The target is a Roadblock/LC7 domain protein from Thermaceae.

Target sequence: MKHELDRILQTLCQALPEATGAVVASSEGLVVASYPEDLEPTRVAVMAALAHELGQRVASTLSQGNFHEATVCGEQGCVSLYSIDGGVLLAVQLPAGVNLGLVHLEARSSAYRIRQALRPSSPGF

Starting antibody Fv, numbered sequentially along each chain: VH: QVQLVQSGAEVKKPGASVKVSCKASGYTFTSLEISWVRQAPGQGIEWMGWIILITGTTNYAQKVQGRVTMTTDRSTSTAYMDLRSLRSDDTAVYYCARLELTVTLDDISLNPLAVWGQGTTVTVSS VL: DVVMTQSPLSLPVTLGQPASISCRSSQSLYDDFFGNQLNWFQQRPGQSPRRLIYKVSKRASGVPDRFSGSGSGTDFTLKISRVEAEDVGFYYCMQSKKYPLTFGGGTKVEIK

Modelled complex:
């Protein structure tokens, strides 16, 4: 399981060479998987959980449904956050000036693959 | 919130194995980290390892490395700790406990043993 | 491994009087993201441990305000301002900065 997630994150970062890291985290902030190997993923996971909680509150309060994704940008870069069904999140670290459209495309594809890898033997849905 | 209910007391001979269960009520599919700790009679508390339920990823304390296997069953929301090659000094109360992260604007705190099961007494005697 | 040293090992107290338990770690428990990762647990006779204090001084839900924690780095203290009969039991500090998680040896609080 963890090795499959690591492979998915590696592929994502290969498709997005500007990305400085990627983390799969629980909505409570637990690191589930990360890439590259020298990334310090704990801060990313915890901040992703906080951003997800705020994002879910925004979406619920404004009647937009369940949280899907958010991007938080500062002067030195962005972190893009994507919901993976069941309270698991994908966070992608990016430098300034990246093409966010390409990031969303690749990250949503990776989020789908991670969701499939994490599913128990579920007959549907 | 999450409550942890453990299996009942066990009496074992040296060299046998024991498997203790820890059922989480209120568990969701989201990642939950469960630690196992033990407390020998009249002694302190010793951490044995943790398991992440969603991936099955484990981290074992060096003292029990090679004798312990921690597993999960997602369909029943249950974590297991299997301790092999039992010795008399494995006599203890075994607890499961869950991680809690507090994530607020004012407080980011890691609490690995925030909620405890009721304990499972394992006695190893010849 | 981080070694946790508690004192005293036994603490007989008179009802209504204060109690103080010391905990020292072999390494700093300060983390620049999580702060000082020192926790206190209470174990009443015949019960499992329960969390009293986390992050040195923060009381867990349902813990009376007569319990307080202080300290930083390597030196930490749990205080009970007025000991009540229900406070009898064992108290343990635990560091959560590094795995393996390690506990102090415990302090037995008894009523004289």
């Amino acid at each position: 399981m963890k090795h499959e997630l690591d492979r998915i994150l590696q592929t994502l970062c290969q498709a997005l060479p500007e990305a400085t890291g990627a983390v799969v985290a629980s909505s409570e902030g637990l690191v589930v998987a990360s890439y590259p190997e020298d990334l310090e993923p704990t801060r990313v996971a915890v901040m992703a959980a906080l951003a997800h909680e705020l994002g879910q509150r925004v979406a619920s309060t404004l009647s937009q449904g369940n949280f899907h994704e958010a991007t938080v940008c500062g002067e030195q870069g962005c972190v893009s956050l994507y919901s993976i069904d069941g309270g698991v999140l994908l966070a992608v670290q990016l430098p300034a000036g990246v093409n966010l459209g390409l990031v969303h495309l690749e990250a949503r594809s990776s989020a789908y693959r991670i969701r499939q890898a994490l599913r128990p033997s579920s007959p549907g849905f | 919130q999450v409550q942890l209910v453990q299996s009942g007391a066990e009496v074992k001979k040296p060299g046998a194995s024991v498997k203790v269960s820890c059922k989480a009520s209120g568990y969701t599919f989201t990642s939950l980290e469960i630690s196992w700790v033990r407390q020998a009679p009249g002694q302190g508390i010793e951490w044995m390892g943790w398991i992440i339920l969603i991936t099955g990823t484990t981290n074992y304390a060096q003292k029990v490395q090679g004798r312990v296997t921690m597993t999960t069953d997602r369909s029943t929301s249950t974590a297991y700790m299997d301790l092999r090659s039992l010795r008399s000094d494995d006599t203890a109360v075994y607890y499961c406990a869950r991680l809690e992260l507090t994530v607020t604007l004012d407080d980011i705190s890691l609490n690995p043993l925030a909620v405890w099961g009721q304990g499972t007494t394992v006695t190893v005697s010849s | 491994d981080v070694v946790m040293t508690q004192s005293p090992l036994s603490l007989p107290v008179t009802l209504g009087q204060p109690a103080s338990i010391s905990c020292r770690s072999s390494q700093s428990l300060y983390d620049d993201f999580f702060g000082n990762q020192l926790n206190w647990f209470q174990q009443r006779p015949g019960q499992s441990p329960r969390r009293l204090i986390y992050k040195v001084s923060k009381r867990a839900s349902g813990v009376p305000d007569r319990f307080s924690g202080s300290g930083s780095g390597t030196d930490f203290t749990l205080k009970i301002s007025r000991v009540e009969a229900e406070d009898v039991g064992f108290y343990y500090c635990m560091q959560s900065k590094k795995y393996p998680l390690t506990f102090g040896g415990g302090t037995k609080v008894e009523i004289k």

Nothing here is measured in a laboratory; all structures and effects on binding are computed.

Is the heavy L32S+T55V+L99R mutant a poorer binder than the starting design, the first reference?

Prediction: No, it is a better binder. Heavy L99 only grazes target L30, whereas arginine rests against it and hydrogen-bonds to the backbone of target E28 and G29. Heavy V55 keeps threonine's contact with target M1 and adds target V32, and heavy S32 brushes target E28 and L30, where leucine has no steady partner. Nearby, heavy S31 gains a backbone hydrogen bond to target S26, and heavy L101 moves from target G29 to V46. No single substitution can be credited, and all three enter the reference.

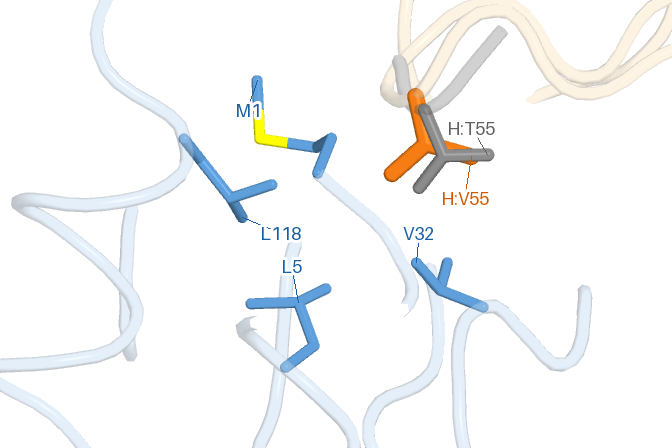
Heavy T55V is shown with the old side chain in gray, the new one in orange, and target M1, L5, V32 and L118 in blue. Throughout, dashed lines are the polar contacts of just the one model drawn; the text counts only contacts that most of the models share.

Does the heavy S31D+V55L+I108L mutant bind the target more tightly than the reference does?

Prediction: No, far less tightly. Heavy S31 hydrogen-bonds to target S26 and E28. Aspartate trades these bonds for one to target S27 and puts a negative charge beside target E28. Heavy L55 keeps valine's partners and heavy L108 packs more fully against the target, so the lost bonds and charge repulsion are the likelier cause. The reference stands.

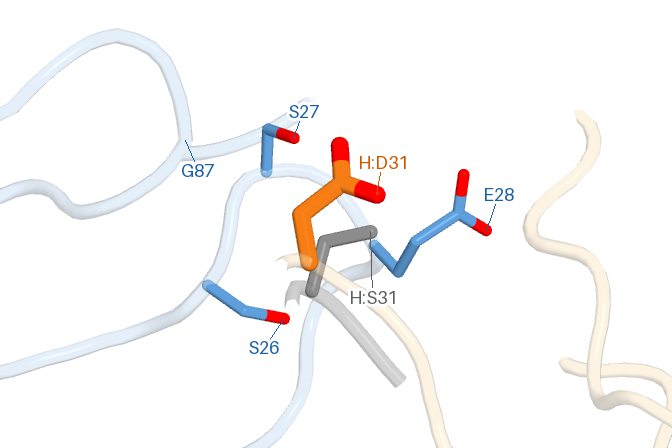
Heavy S31D is shown with target S26, S27, E28 and G87.

How does heavy I108W rate as a change to binding?

Prediction: Beneficial, most likely. Isoleucine at this CDR-H3 position scarcely reaches target V46 and M47, while tryptophan lies against both. Its broad ring probably covers more of this hydrophobic helix surface. The substitution is carried forward.

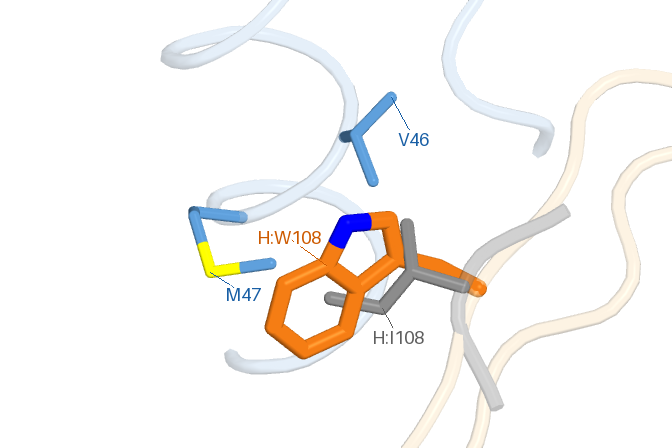
Heavy I108W is shown beside target V46 and M47.

Does light D32E make this antibody stickier to the target?

Prediction: No, less sticky. Either acid in CDR-L1 forms a salt bridge with target R43, but in the mutant heavy L101 loses contact with target V46. The longer glutamate may preserve the bridge only by shifting the fit elsewhere. Aspartate stays.

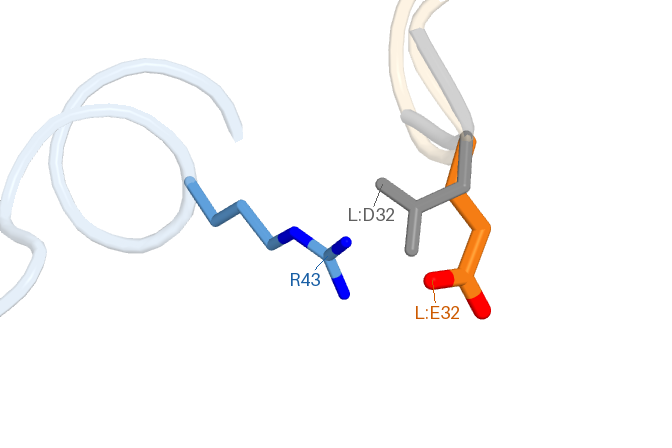
Light D32E is shown with target R43.

If the reference acquires heavy S31H+W108Y + light D32E, which way does binding move?

Prediction: Downward, most likely. Heavy H31 keeps the backbone bond to target S26 but gives up serine's bond to target E28, leaning instead on target G87 and V88. Heavy Y108 touches target V46 but, unlike tryptophan, misses target M47. Light E32 retains its salt bridge, though it is already unfavorable alone. Each may contribute, and none is kept.

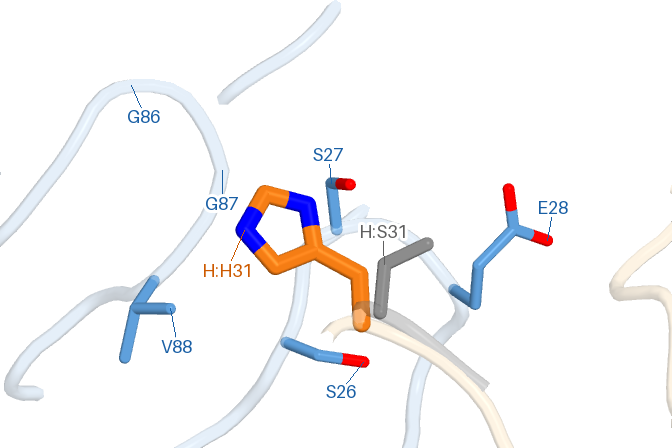
Heavy S31H is shown among target S26, S27, E28, G86, G87 and V88.

Is the heavy E33M mutant a poorer binder than the reference?

Prediction: No, it is a better one. Glutamate at this CDR-H1 position makes only glancing contact with target L30, while methionine settles against it. A flexible, nonpolar side chain plausibly suits that leucine better than a charged group, which is costly to remove from water. Heavy M33 joins the reference.

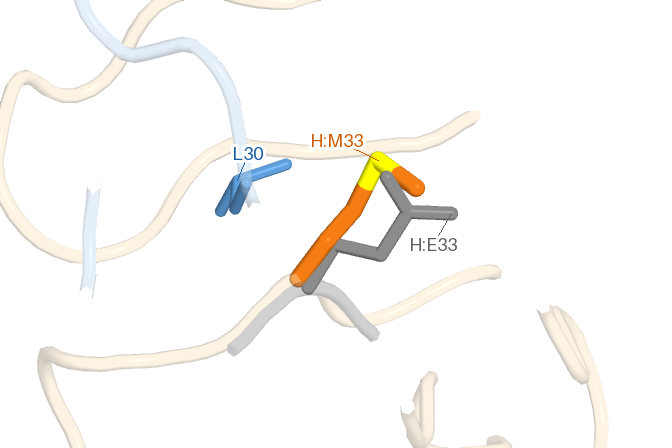
Heavy E33M is shown next to target L30.

Does the heavy V55E mutant hold the target more tightly than the reference does?

Prediction: No, less tightly. Valine in CDR-H2 sits against target M1 and V32. Glutamate keeps the latter contact but exchanges target M1 for K2, with no salt bridge modelled to that lysine. It seems to sacrifice hydrophobic contact for little return, so valine remains.

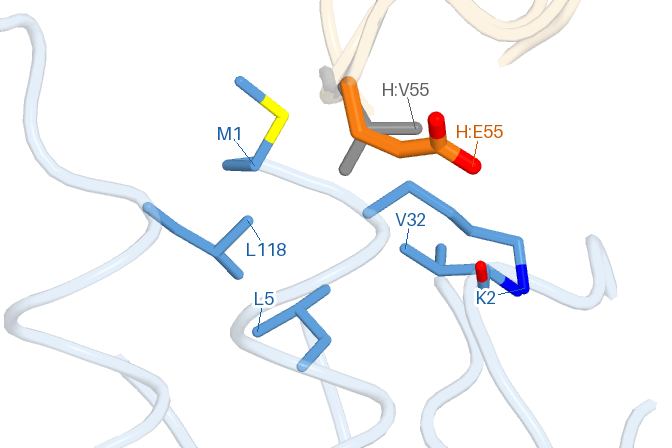
Heavy V55E is shown with target M1, K2, L5, V32 and L118.

How does heavy I54Y+L105I + light D32L rate for its effect on binding?

Prediction: Very harmful, most likely. Light L32 cannot form aspartate's salt bridge with target R43, and heavy I105 loses leucine's faint contact with target L50 and L54. Heavy Y54 stays on target L118 but swaps target V32 for V88. Elsewhere, heavy S31 loses its bond to target E28, and heavy L101 leaves target V46. New packing by heavy W108 and L110 apparently cannot compensate. The blame cannot be apportioned, and the reference is unchanged.

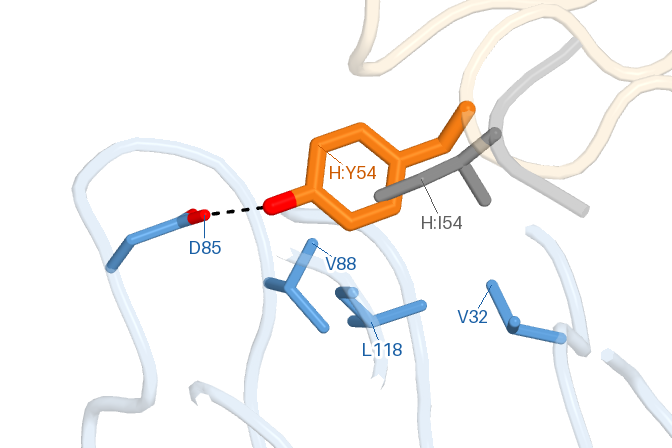
Heavy I54Y is shown with target V32, D85, V88 and L118.

Does heavy Y27S+S32N+L101P make the antibody stickier?

Prediction: No, far less sticky. Heavy P101 keeps leucine's contact with target E28 but loses target V46. Heavy S27 lacks tyrosine's slight touch on target E28, while heavy N32 behaves much like serine. Heavy S31 loses its hydrogen bonds to target S26 and E28, and heavy R99 its bond to target G29. Proline's restricted backbone may distort CDR-H3, though the CDR-H1 substitutions could also loosen this network. All three are discarded.

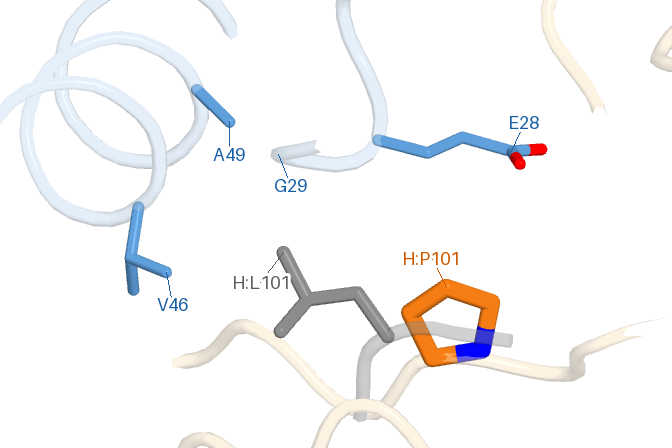
Heavy L101P is shown with target E28, G29, V46 and A49.

Supposing the reference takes on heavy S31N+S32L+L101H, where does binding go?

Prediction: Steeply downward, most likely. Heavy N31 touches target S26 without serine's hydrogen bonds, and heavy L32 no longer brushes target E28. Heavy H101 only skims target E28, whereas leucine lies against it and target V46. Heavy R98 also loses its salt bridge to target E28, and heavy R99 its bond to target G29. The polar grip on this target loop appears to unravel, and the reference stands.

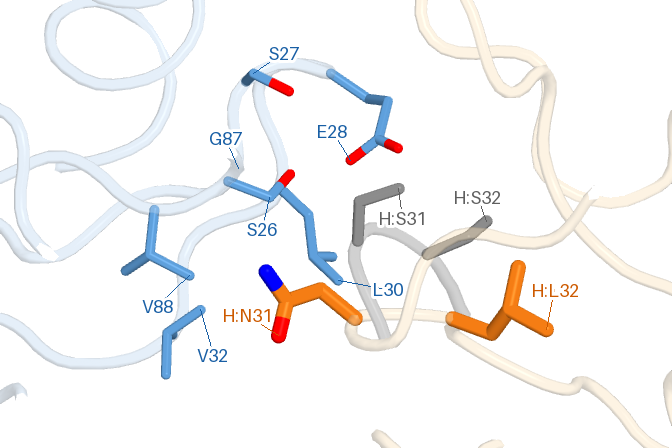
Heavy S31N+S32L is shown with target residues including S26, S27, E28 and L30.

Is the heavy M33I mutant a poorer binder than the reference?

Prediction: Yes, a poorer binder. Both side chains meet target L30, but with isoleucine present, heavy I52 loses its own contact with that leucine. Branching close to the backbone may disturb their shared packing, which suggests that shape matters here as well as hydrophobicity. Methionine is retained.

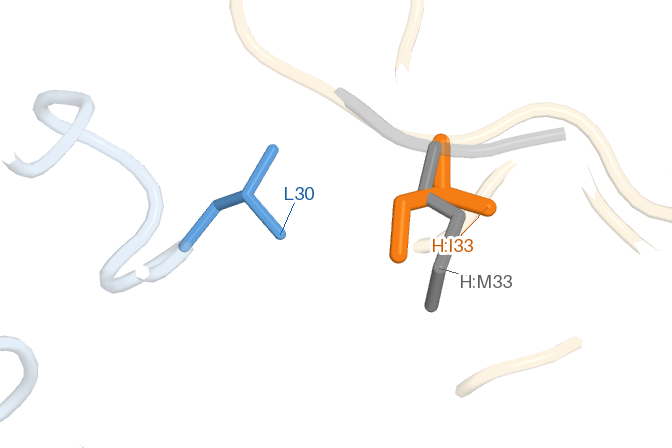
Heavy M33I is shown beside target L30.

Does the heavy S32D+I54V + light F33I mutant bind more tightly than the reference does?

Prediction: No, far less tightly. The mutant cannot be placed reliably on the target, so its contacts offer no explanation. In the reference, heavy S32 lies near target E28, heavy I54 meets target V32 and L118, and light F33 covers target R43, V46 and M47. Charge repulsion and smaller hydrophobic side chains are possible causes, but only guesses. Nothing is carried forward.

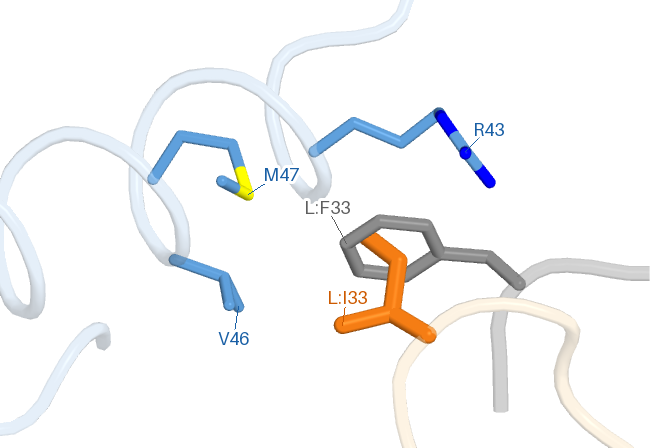
Light F33I is shown with target R43, V46 and M47.

How does heavy T28V+S31T+I54L rate as a modification to binding?

Prediction: Beneficial, most likely. Heavy T31 keeps the backbone bond to target S26 and the packing against target E28, losing serine's hydrogen bond there but adding contact with target G87. Heavy L54 holds target L118 and releases target V32, while heavy position 28 has no steady partner before or after. Target E28 loses its salt bridge with heavy R98 and gains hydrogen bonds with heavy Y27 and, through a backbone group, heavy L101. These mixed changes single out no cause, and the set becomes part of the reference.

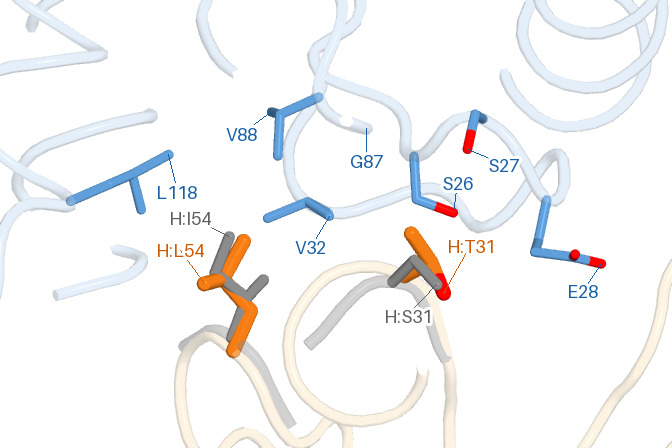
Heavy S31T+I54L is shown with target residues including S26, E28, V32, G87 and L118.

Does heavy T31S+R99Y+P112F make the antibody stickier to its target?

Prediction: No, less sticky. Heavy S31 keeps the bond to target S26 but lacks threonine's packing against target E28 and G87. Heavy Y99 bonds to the backbone of target E28, while arginine also reaches target G29. Heavy position 112 makes no steady contact either way. Heavy I52 also leaves target L30, and heavy L101 loses its bond to target E28. A looser hold on this loop is the likely cause, and the reference stays.

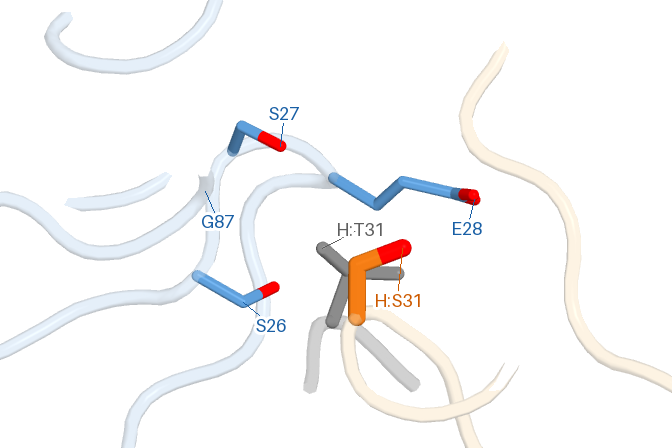
Heavy T31S is shown with target S26, S27, E28 and G87.

The best design overall carries heavy T28V+S31T+L32S+E33M+I54L+T55V+L99R+I108W with an unchanged light chain, and is predicted to bind far better than the starting antibody.

Final sequence: VH: QVQLVQSGAEVKKPGASVKVSCKASGYVFTTSMISWVRQAPGQGIEWMGWIILLVGTTNYAQKVQGRVTMTTDRSTSTAYMDLRSLRSDDTAVYYCARRELTVTLDDWSLNPLAVWGQGTTVTVSS VL: DVVMTQSPLSLPVTLGQPASISCRSSQSLYDDFFGNQLNWFQQRPGQSPRRLIYKVSKRASGVPDRFSGSGSGTDFTLKISRVEAEDVGFYYCMQSKKYPLTFGGGTKVEIK

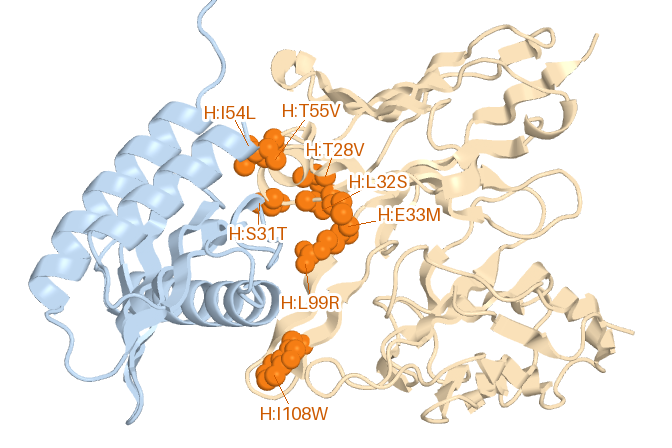
The final complex is shown with the target in pale blue, the antibody in pale orange, and side chains that differ from the start as orange spheres.

At the target loop around E28, the predictions favor hydrogen bonding backed by close packing. This means a small hydroxyl-bearing residue at heavy 31, together with heavy Y27, S32, R99 and L101, although these positions are varied only in combinations. Target L30 is best served by heavy M33 alongside heavy I52.

Along the target helix from T42 to L54, they favor broad hydrophobic cover from heavy W108, V103 and L105 and light F33 and F34, with the short acid light D32 pairing with target R43. Nonpolar heavy L54 and V55 suit the patch formed by target M1, V32 and L118, while framework residue heavy R74 bonds to the backbone of target L118.

The predictions argue against glutamate at heavy 33, heavy 55 or light 32, and against isoleucine at heavy 33, each unfavorable alone. With less certainty, they also discourage acids near target E28, larger side chains at heavy 31, replacing heavy L101, and giving up the salt bridge to target R43.